Recognition of Ribonuclease VapC by a Helical Minibinder

Arginine R76 of the target set the character of this site. It lay on a strand, and its positive charge met two acids of the binder, E25 and D61, while a binder arginine, R57, stood close by with the same charge. The target was Ribonuclease VapC from the Terrabacteria group, a toxin of the toxin-antitoxin type that cuts RNA. Around R76 the site was mixed: a greasy patch of M1, A3, I40, L114 and I116, a second basic residue, R79, and a helix carrying E83, L84 and K87.

Target sequence: MRAVFVDTSALVALKNKSNTNHLEASRCFQELLATGTRLITTNFVFDETYTLLQRRMNHEVAVEFGKTLRASEIIRYLRITKELEDKAWEIAVKYKDKSFSFTDCTSFAVMESLGIREAFAFDECFGQFGLQVVP

The binder was a 92-residue minibinder whose first two helices faced the target. In helix 1, H15, M18, F19, I22, E25 and W26 made contact; in helix 2, R57, F60, D61, F64 and E65 did.

Starting design: SEEEEEEEEDENSVHGKMFQVIKAEWKFAALLLRVKRHGLMDEDEVKKFKKKFAKVRKEFDDNFEEMDAEDLDELIEQIKELEKEVKEALAQ

Predicted starting complex, target first:
Amino acid sequence: MRAVFVDTSALVALKNKSNTNHLEASRCFQELLATGTRLITTNFVFDETYTLLQRRMNHEVAVEFGKTLRASEIIRYLRITKELEDKAWEIAVKYKDKSFSFTDCTSFAVMESLGIREAFAFDECFGQFGLQVVP
Amino acid sequence: SEEEEEEEEDENSVHGKMFQVIKAEWKFAALLLRVKRHGLMDEDEVKKFKKKFAKVRKEFDDNFEEMDAEDLDELIEQIKELEKEVKEALAQ
């Protein structure tokens, strides 16, 4: 069973039709759904995505995104625990010469804990961590 | 030794049980998808199982921060019971 982690960059691309990656993100998302791929994201990714949508677009778009994600039966929404935060901190300390945000580190911690090797993203950080990126 | 206890505690910890719940959810979701794709069950019956499953997911999502390992084991057992119910329905 295939599982893919959904990153902020993918969610922004999906929600913003003017995003350079919008069409590619839409195509990738449809393919993932058609193959029955398990999709997961986190409350840290939600926080980052909501903030970017609110700042770069408007409050209404950010709220609509939040309502959609929190009600999603397609994307599994996971809340980061204290143990996952601690693991993310260890990653941040270990890779200090990389430009990983703390949200990226929490995503890596979740992916390692679940054995997930693939991310739906348009961000170099996942590949830099040694993960596979789709599209 | 303390090192050995730490490894077993991680496996039986709330953290480890949380991921076991998520993996059980994925296994059940895959079963329902297969049943639907192959037309093995009436759509109204599939919808009933999806509703039961959604209730278990909501219980986890709303309460997991307050759940101990035994609470999470109970959720895992509820998902396994749903799996058994689906398989029993297919056998008819």
């Amino acid at each position: 069973m295939r599982a893919v982690f959904v990153d902020t960059s993918a969610l922004v691309a999906l929600k913003n039709k003017s995003n350079t990656n919008h069409l590619e993100a839409s195509r990738c998302f449809q393919e993932l759904l058609a193959t029955g791929t398990r999709l997961i994201t986190t409350n840290f990714v939600f926080d980052e995505t909501y903030t970017l949508l609110q700042r770069r677009m408007n409050h209404e778009v950010a709220v609509e995104f939040g309502k959609t994600l929190r009600a999603s039966e397609i994307i599994r929404y996971l809340r980061i625990t204290k143990e996952l935060e601690d693991k993310a901190w260890e990653i941040a300390v270990k890779y200090k010469d990389k430009s990983f945000s703390f949200t990226d580190c929490t995503s890596f911690a979740v992916m390692e804990s679940l054995g997930i090797r693939e991310a739906f993203a348009f961000d170099e950080c996942f590949g830099q961590f040694g993960l596979q990126v789709v599209p | 030794s303390e090192e050995e206890e730490e490894e077993e505690e991680d496996e039986n910890s709330v953290h480890g049980k949380m991921f076991q719940v998520i993996k059980a959810e994925w296994k059940f979701a895959a079963l329902l998808l297969r049943v639907k794709r192959h037309g093995l069950m009436d759509e109204d019956e599939v919808k009933k199982f999806k509703k039961k499953f959604a209730k278990v997911r909501k219980e986890f999502d709303d309460n997991f921060e307050e759940m101990d390992a035994e609470d999470l084991d109970e959720l895992i057992e509820q998902i396994k019971e749903l799996e058994k119910e689906v398989k029993e329905a297919l056998a008819q």

Structures and binding changes alike were computed by a structure prediction model, and nothing was measured at the bench. Whether any of these designs truly binds is unknown. Each trial was compared with the incumbent, the best design so far, and the starting design was the first to hold that place.

Trial 1. The replacement was F19Y, in helix 1 of the binder. F19 packed against L84, S113 and L114 of the target. Consider F19Y, then, as a change that was predicted to worsen binding; F19 was kept. The model did not settle on a placement for Y19, so its contacts cannot be stated. Tyrosine is slightly larger than phenylalanine, and the extra bulk may have been hard to fit.

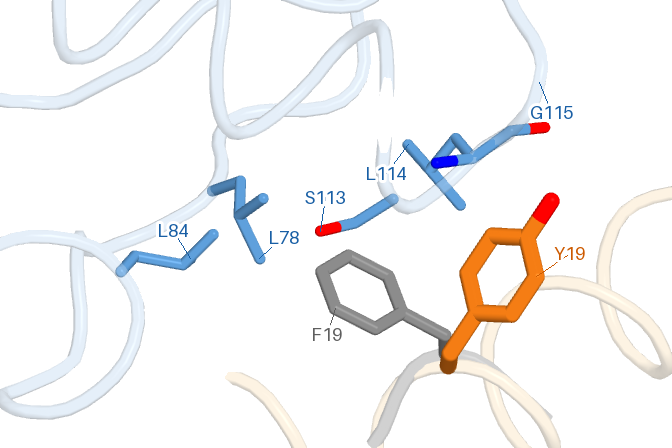
The F19Y replacement laid onto the earlier design's pose, with the old side chain gray, the new one orange, and target residues L78, L84, S113, L114 and G115 blue. The close-ups each come from a single predicted structure, whose polar contacts are dashed; a bond that most other predictions lack is treated as absent in the text.

Trial 2. The replacement was W26D, further along helix 1. W26 was the broadest contact of the binder, covering M1, A3, R38, I40, L114 and I116 of the target. As a variant of the incumbent, W26D was predicted to be a far weaker binder, and W26 stayed. D26 had no reliably modelled position. A small, charged side chain probably could not replace a large ring on a mostly nonpolar surface.

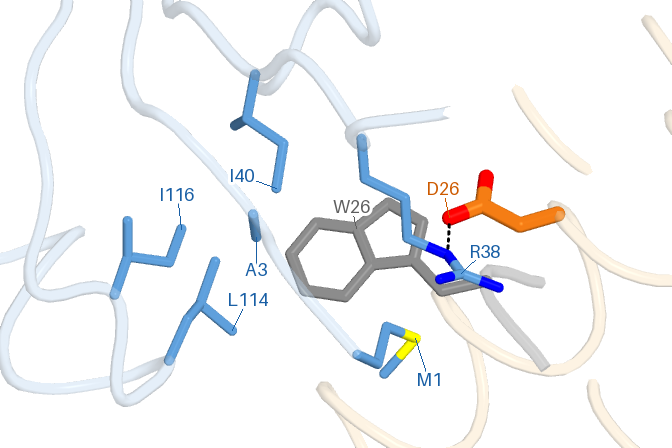
The W26D replacement beside target residues M1, A3, R38, I40, L114 and I116.

Trial 3. The replacement was F19L, at the position of trial 1, where F19 still lay against L84, S113 and L114 of the target. Where F19L was made, the binder's predicted affinity was preserved, near enough, and the incumbent was left unchanged. L19 kept its contacts with S113 and L114 but lost L84, and W26 lost its contact with M1. Leucine is smaller than phenylalanine but still nonpolar, which may be why so little changed.

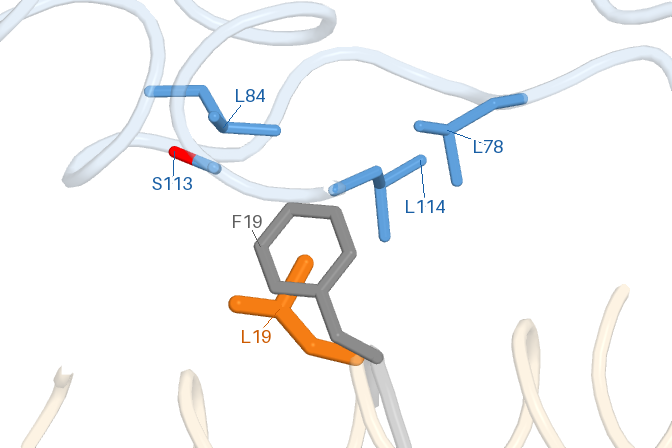
The F19L replacement beside target residues L78, L84, S113 and L114.

Trial 4. The replacement was F64Q, in helix 2 of the binder, where F64 packed against R79 of the target. Predicted binding by the F64Q variant surpassed that of the incumbent, and Q64 was carried forward. The side chain of Q64 formed a hydrogen bond to the backbone of R79. Elsewhere, H15 gained a hydrogen bond to S113 and I22 a contact with R76. A polar, uncharged side chain probably suited this spot better than a greasy ring, since it could bond with the target's backbone.

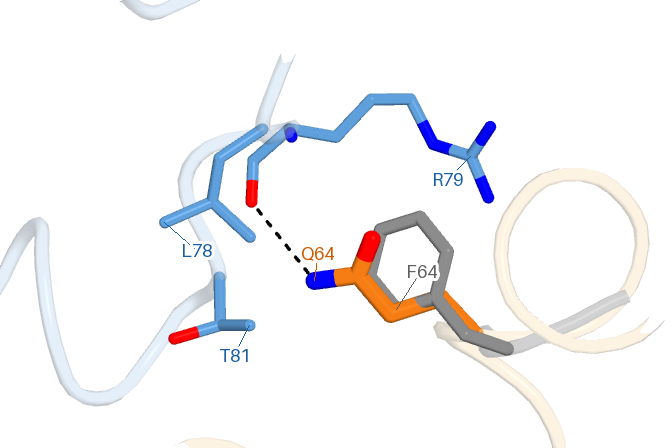
The F64Q replacement beside target residues L78, R79 and T81.

Trial 5. The replacement was Q64R, at the position just changed, where the side chain of Q64 held its hydrogen bond to the backbone of the target's R79. The Q64R variant's affinity was predicted to sink below the incumbent's, and Q64 was retained. The model gave R64 no dependable placement. Arginine brought a positive charge close to R79, which carries the same charge, and repulsion between them is a likely cause.

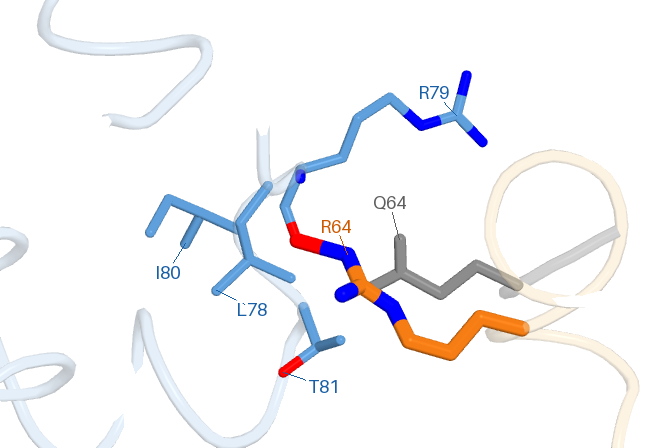
The Q64R replacement beside target residues L78, R79, I80 and T81.

Trial 6. The replacement was L33F, near the end of helix 1. The binder's L33 made only slight contact with G36 of the target. What L33F did, basically, was boost predicted binding, and F33 joined Q64 in the incumbent. F33 packed against T35 and G36, and W26 regained or strengthened its hold on I116, though H15 lost its hydrogen bond to S113 and F60 its contact with R76. The larger aromatic ring probably covered a surface that leucine had hardly reached.

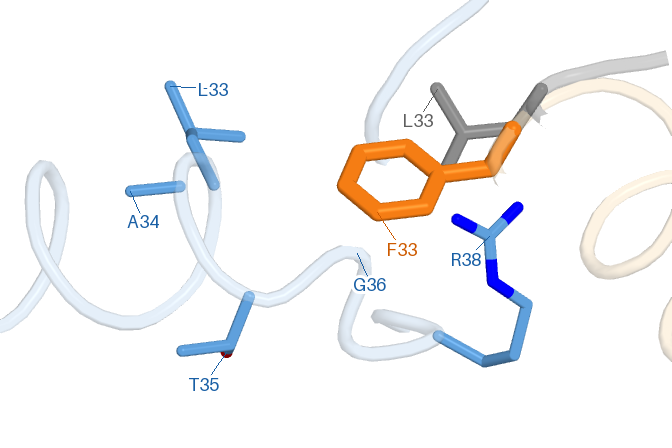
The L33F replacement in the binder beside target residues L33, A34, T35, G36 and R38.

Trial 7. Two replacements were made together, E25P and F33L, both in helix 1. E25 formed a salt bridge with R76 of the target, and F33 packed against T35 and G36. Consider the pair as a change predicted to worsen binding greatly; neither was kept. Neither new residue had a confident position. F33L alone would only have restored the previous incumbent, so much of the fall probably came with E25P, which removed the negative charge facing R76.

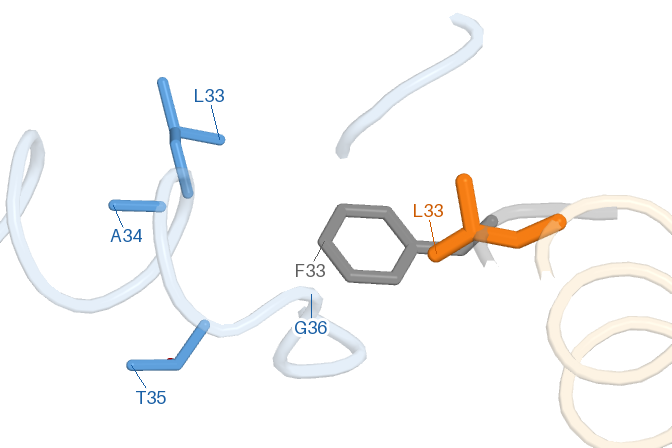
The F33L replacement in the binder, one of the two made in this trial, beside target residues L33, A34, T35 and G36.

Trial 8. The replacement was R57Q, in helix 2, where R57 sat near R76 of the target, positive charge beside positive charge. As a variant of the incumbent, R57Q was predicted to be an equally effective binder, so R57 remained. Q57 made only a faint contact with R76, and W26 lost its contact with I40. Removing a like charge might have been expected to help, but the contacts do not explain why it made no clear difference.

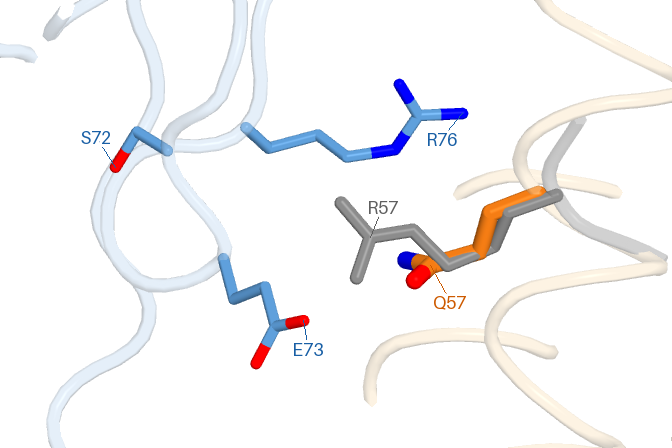
The R57Q replacement beside target residues S72, E73 and R76.

Trial 9. The replacement was W26Y, at the broad contact of trial 2, where W26 covered M1, A3, R38, I40, L114 and I116 of the target. Where W26Y was made, the binder's predicted affinity slipped a long way, and W26 was kept. Y26 still packed against M1, A3 and R38 but no longer reached I40, L114 or I116. Tyrosine's polar hydroxyl was probably a poor match for this largely nonpolar patch.

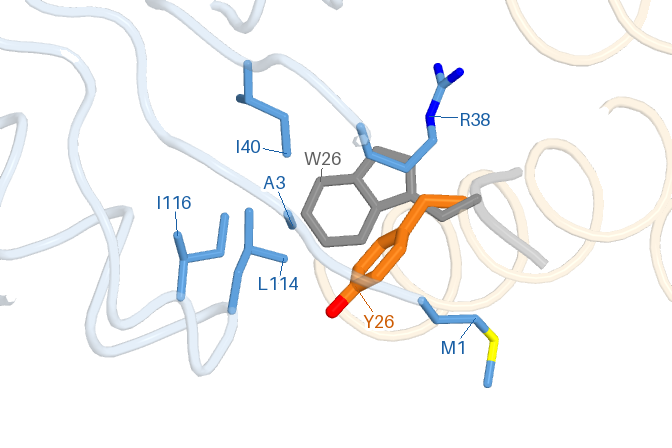
The W26Y replacement beside target residues M1, A3, R38, I40, L114 and I116.

Trial 10. The replacement was R57K, which kept the positive charge at position 57 near R76 of the target. Predicted binding by the R57K variant resembled that of the incumbent, and R57 was left in place. K57 made slight contact with E73 and R76. Because the charge was the same before and after, a small effect is unsurprising.

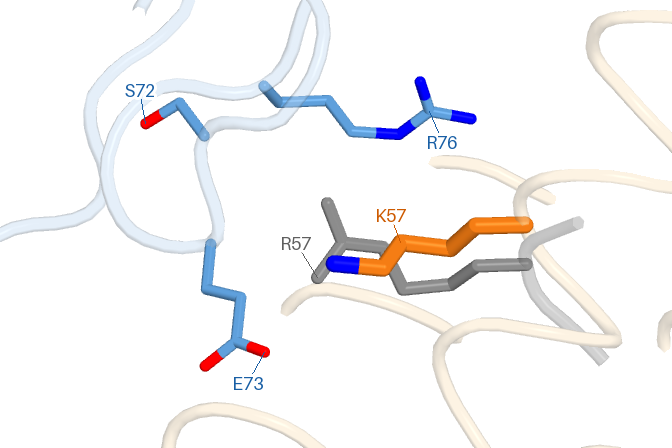
The R57K replacement beside target residues S72, E73 and R76.

Trial 11. The replacement was W26F, a third change at position 26, where W26 spanned M1, A3, R38, I40, L114 and I116 of the target. The W26F variant's affinity was predicted to rise above the incumbent's, and F26 was carried forward with Q64 and F33. F26 packed against M1, A3, R38 and I40, gave up L114 and I116, and gained R76. Phenylalanine kept an aromatic ring without tyrosine's hydroxyl, which probably suited the nonpolar patch.

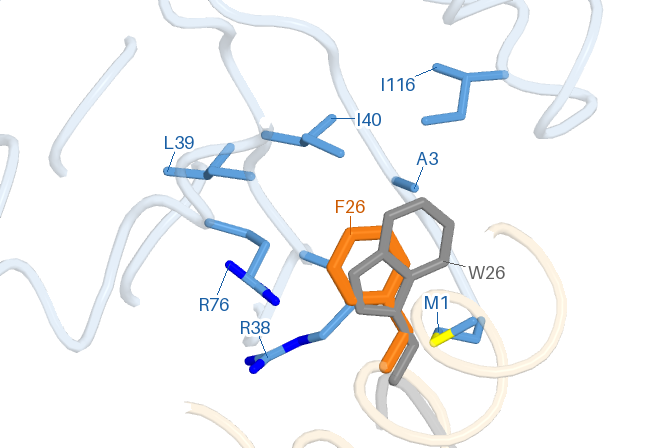
The W26F replacement beside target residues M1, A3, R38, L39, I40, R76 and I116.

Trial 12. The replacement was E25K, in helix 1, where E25 formed its salt bridge with R76 of the target. What E25K did, basically, was reduce predicted binding, and by a large margin; E25 stayed. K25 had no trustworthy modelled position. The replacement turned an attractive pair of charges into a repulsive one, the likely reason for the loss.

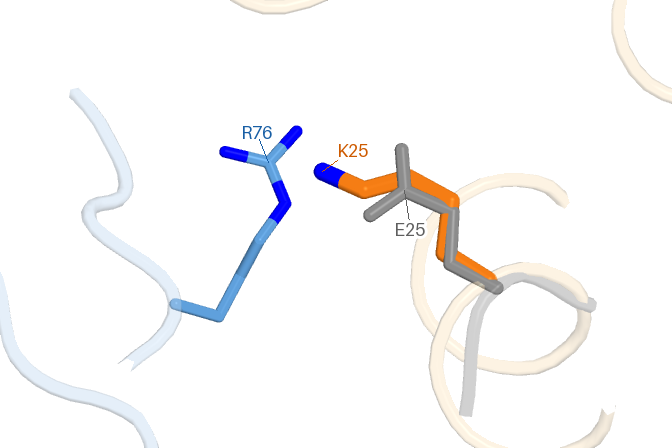
The E25K replacement laid onto the earlier design's pose, beside target residue R76.

Trial 13. The replacement was H15Y, near the start of helix 1. H15 packed against E83 and L84 of the target and formed a hydrogen bond to E83. Consider H15Y as a change predicted to leave binding about where it was; H15 was kept. Y15 packed against E83, L84 and K87 and made a hydrogen bond to S113 instead. Both side chains are polar rings, and one set of contacts seems to have stood in for the other.

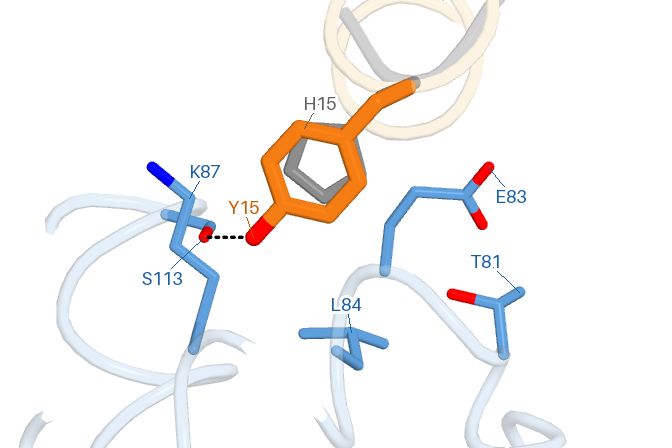
The H15Y replacement beside target residues T81, E83, L84, K87 and S113.

Trial 14. The replacement was E25D, which shortened the acid paired with R76 of the target. As a variant of the incumbent, E25D was predicted to be about as effective a binder, and E25 was retained. D25 kept the salt bridge and also packed against R76. Around it, M18 gained L78, and R57 came close to the like-charged R38 and bonded through its side chain to the backbone of E73, while H15 lost its hydrogen bond to E83. The preserved negative charge probably mattered more than the length of the side chain.

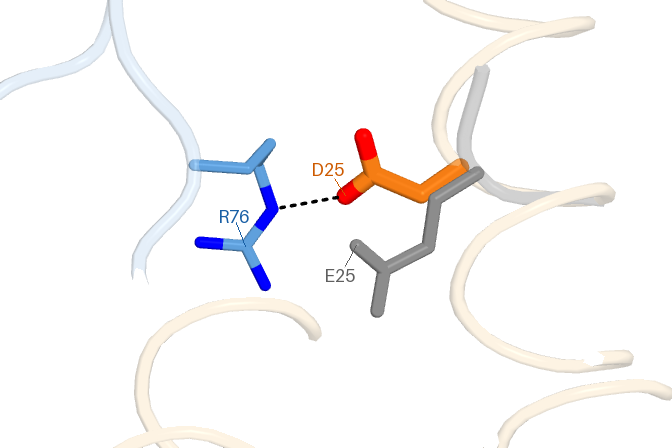
The E25D replacement beside target residue R76.

Trial 15. Two replacements were made together, F19T in helix 1 and K58R in helix 2. F19 packed against L84, S113 and L114 of the target, whereas K58 had no steady contact with it. Where the pair was made, the binder's predicted affinity climbed, and T19 and R58 both entered the incumbent. T19 kept S113 and L114 but not L84, R58 still had no steady contact, and H15 exchanged its hydrogen bond to E83 for one to S113. The smaller, polar threonine may have fitted beside S113, but the two replacements were never separated, so neither can claim the gain.

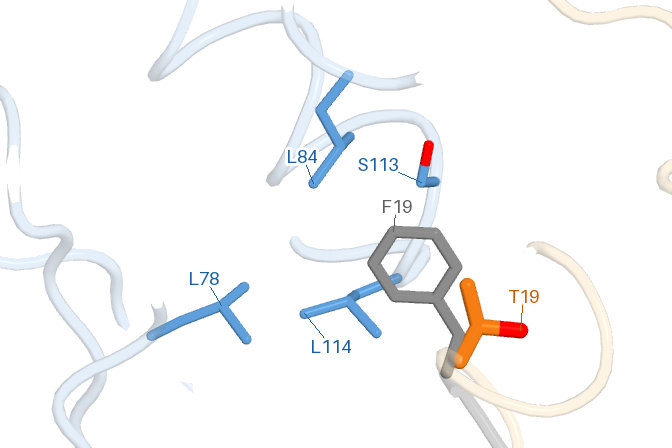
The F19T replacement, one of the two made in this trial, beside target residues L78, L84, S113 and L114.

Trial 16. The replacement was E77D, in helix 3 of the binder, where E77 had no steady contact with the target. Predicted binding by the E77D variant was much like that of the incumbent, and E77 was kept. D77 had no steady contact either. The charge was unchanged and the site lay away from the interface, so little effect was to be expected.

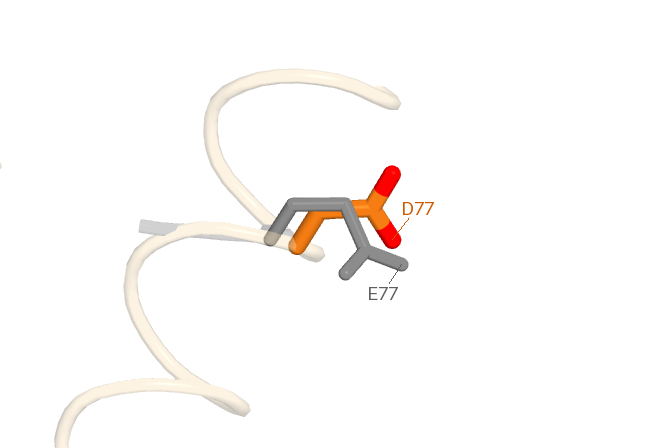
The E77D replacement, with no target residue close enough to be drawn.

Trial 17. The replacement was A54L, in helix 2, where A54 had no steady contact with the target. The A54L variant's affinity was predicted to stay level with the incumbent's, and A54 remained. L54 packed against E73, K50 formed a salt bridge with E73, and the side chain of R57 bonded to the backbone of S72. These added contacts do not explain the lack of a gain, though a greasy side chain against an acid is not an obvious match.

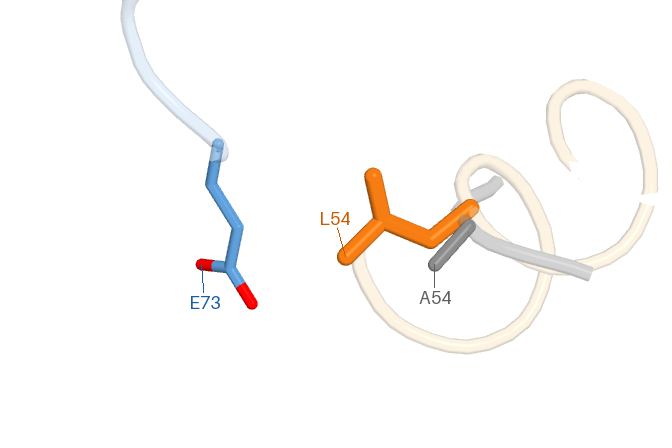
The A54L replacement beside target residue E73.

Trial 18. The replacement was E6D, in the loop that precedes helix 1, where E6 had no steady contact with the target. What E6D did, basically, was leave predicted binding roughly as it was, and E6 stayed. D6 had no steady contact either, and the negative charge was the same.

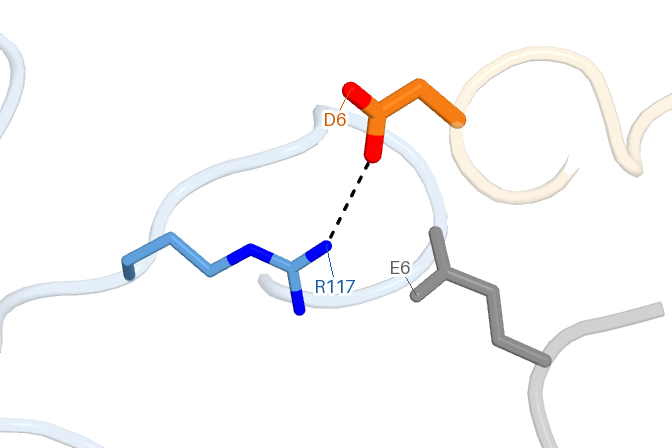
The E6D replacement, with the old binder laid onto the new pose, beside target residue R117.

Trial 19. The replacement was E25D again, now in the incumbent carrying T19 and R58, where E25 still formed its salt bridge with R76 of the target. Consider it a change predicted, once more, to leave binding nearly alone; E25 was kept. D25 held the salt bridge, and F60 gained a contact with L78. As before, either acid seemed able to answer the arginine's charge.

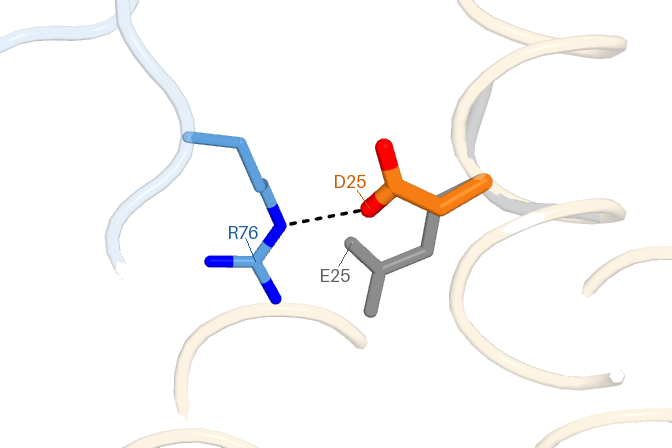
The E25D replacement, made in the later incumbent, beside target residue R76.

The overall best was therefore the incumbent set in trial 15, which differed from the starting design by F19T, W26F, L33F, K58R and F64Q. It was predicted to bind far better than the start, with a confidently modelled interface.

Final design: SEEEEEEEEDENSVHGKMTQVIKAEFKFAALLFRVKRHGLMDEDEVKKFKKKFAKVRREFDDNQEEMDAEDLDELIEQIKELEKEVKEALAQ

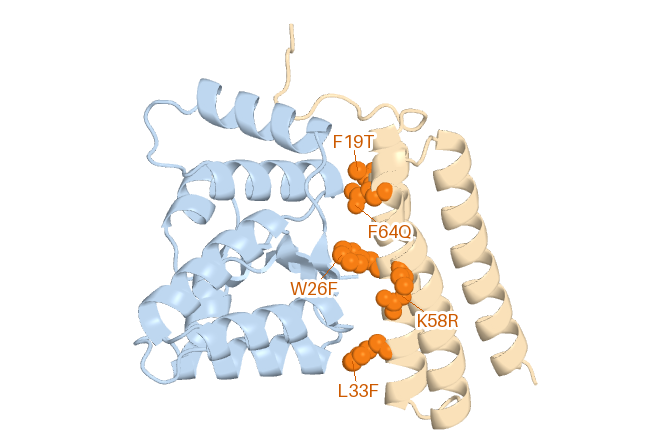
The whole final complex, with the target pale blue, the binder pale orange, and the side chains that differ from the starting design shown as orange spheres.

What did this target want from a binder? The predictions favored, first, an acid at position 25 of the binder to face R76 of the target. Glutamate and aspartate served about equally, while lysine was heavily penalized; proline was too, though it was tried only alongside F33L. D61 made a second salt bridge with R76 but was never varied.

At position 26 they favored a nonpolar aromatic ring over M1, A3 and I40, with phenylalanine ahead of tryptophan and both far ahead of tyrosine or aspartate. At position 33, phenylalanine was preferred to leucine against T35 and G36. At position 64, a neutral polar side chain able to bond with the backbone of R79 was preferred to phenylalanine or arginine.

Position 19, beside S113 and L114, accepted leucine and disfavored tyrosine; threonine looked promising but was tested only with K58R. Position 15 took histidine or tyrosine, and position 57 took arginine, lysine or glutamine, with no clear preference. The single changes tried at positions 6, 54 and 77 made little predicted difference.

The main things to avoid were a positive charge at position 25 or 64, where the target already presents arginines, and a polar or charged group at position 26, where its surface is largely nonpolar.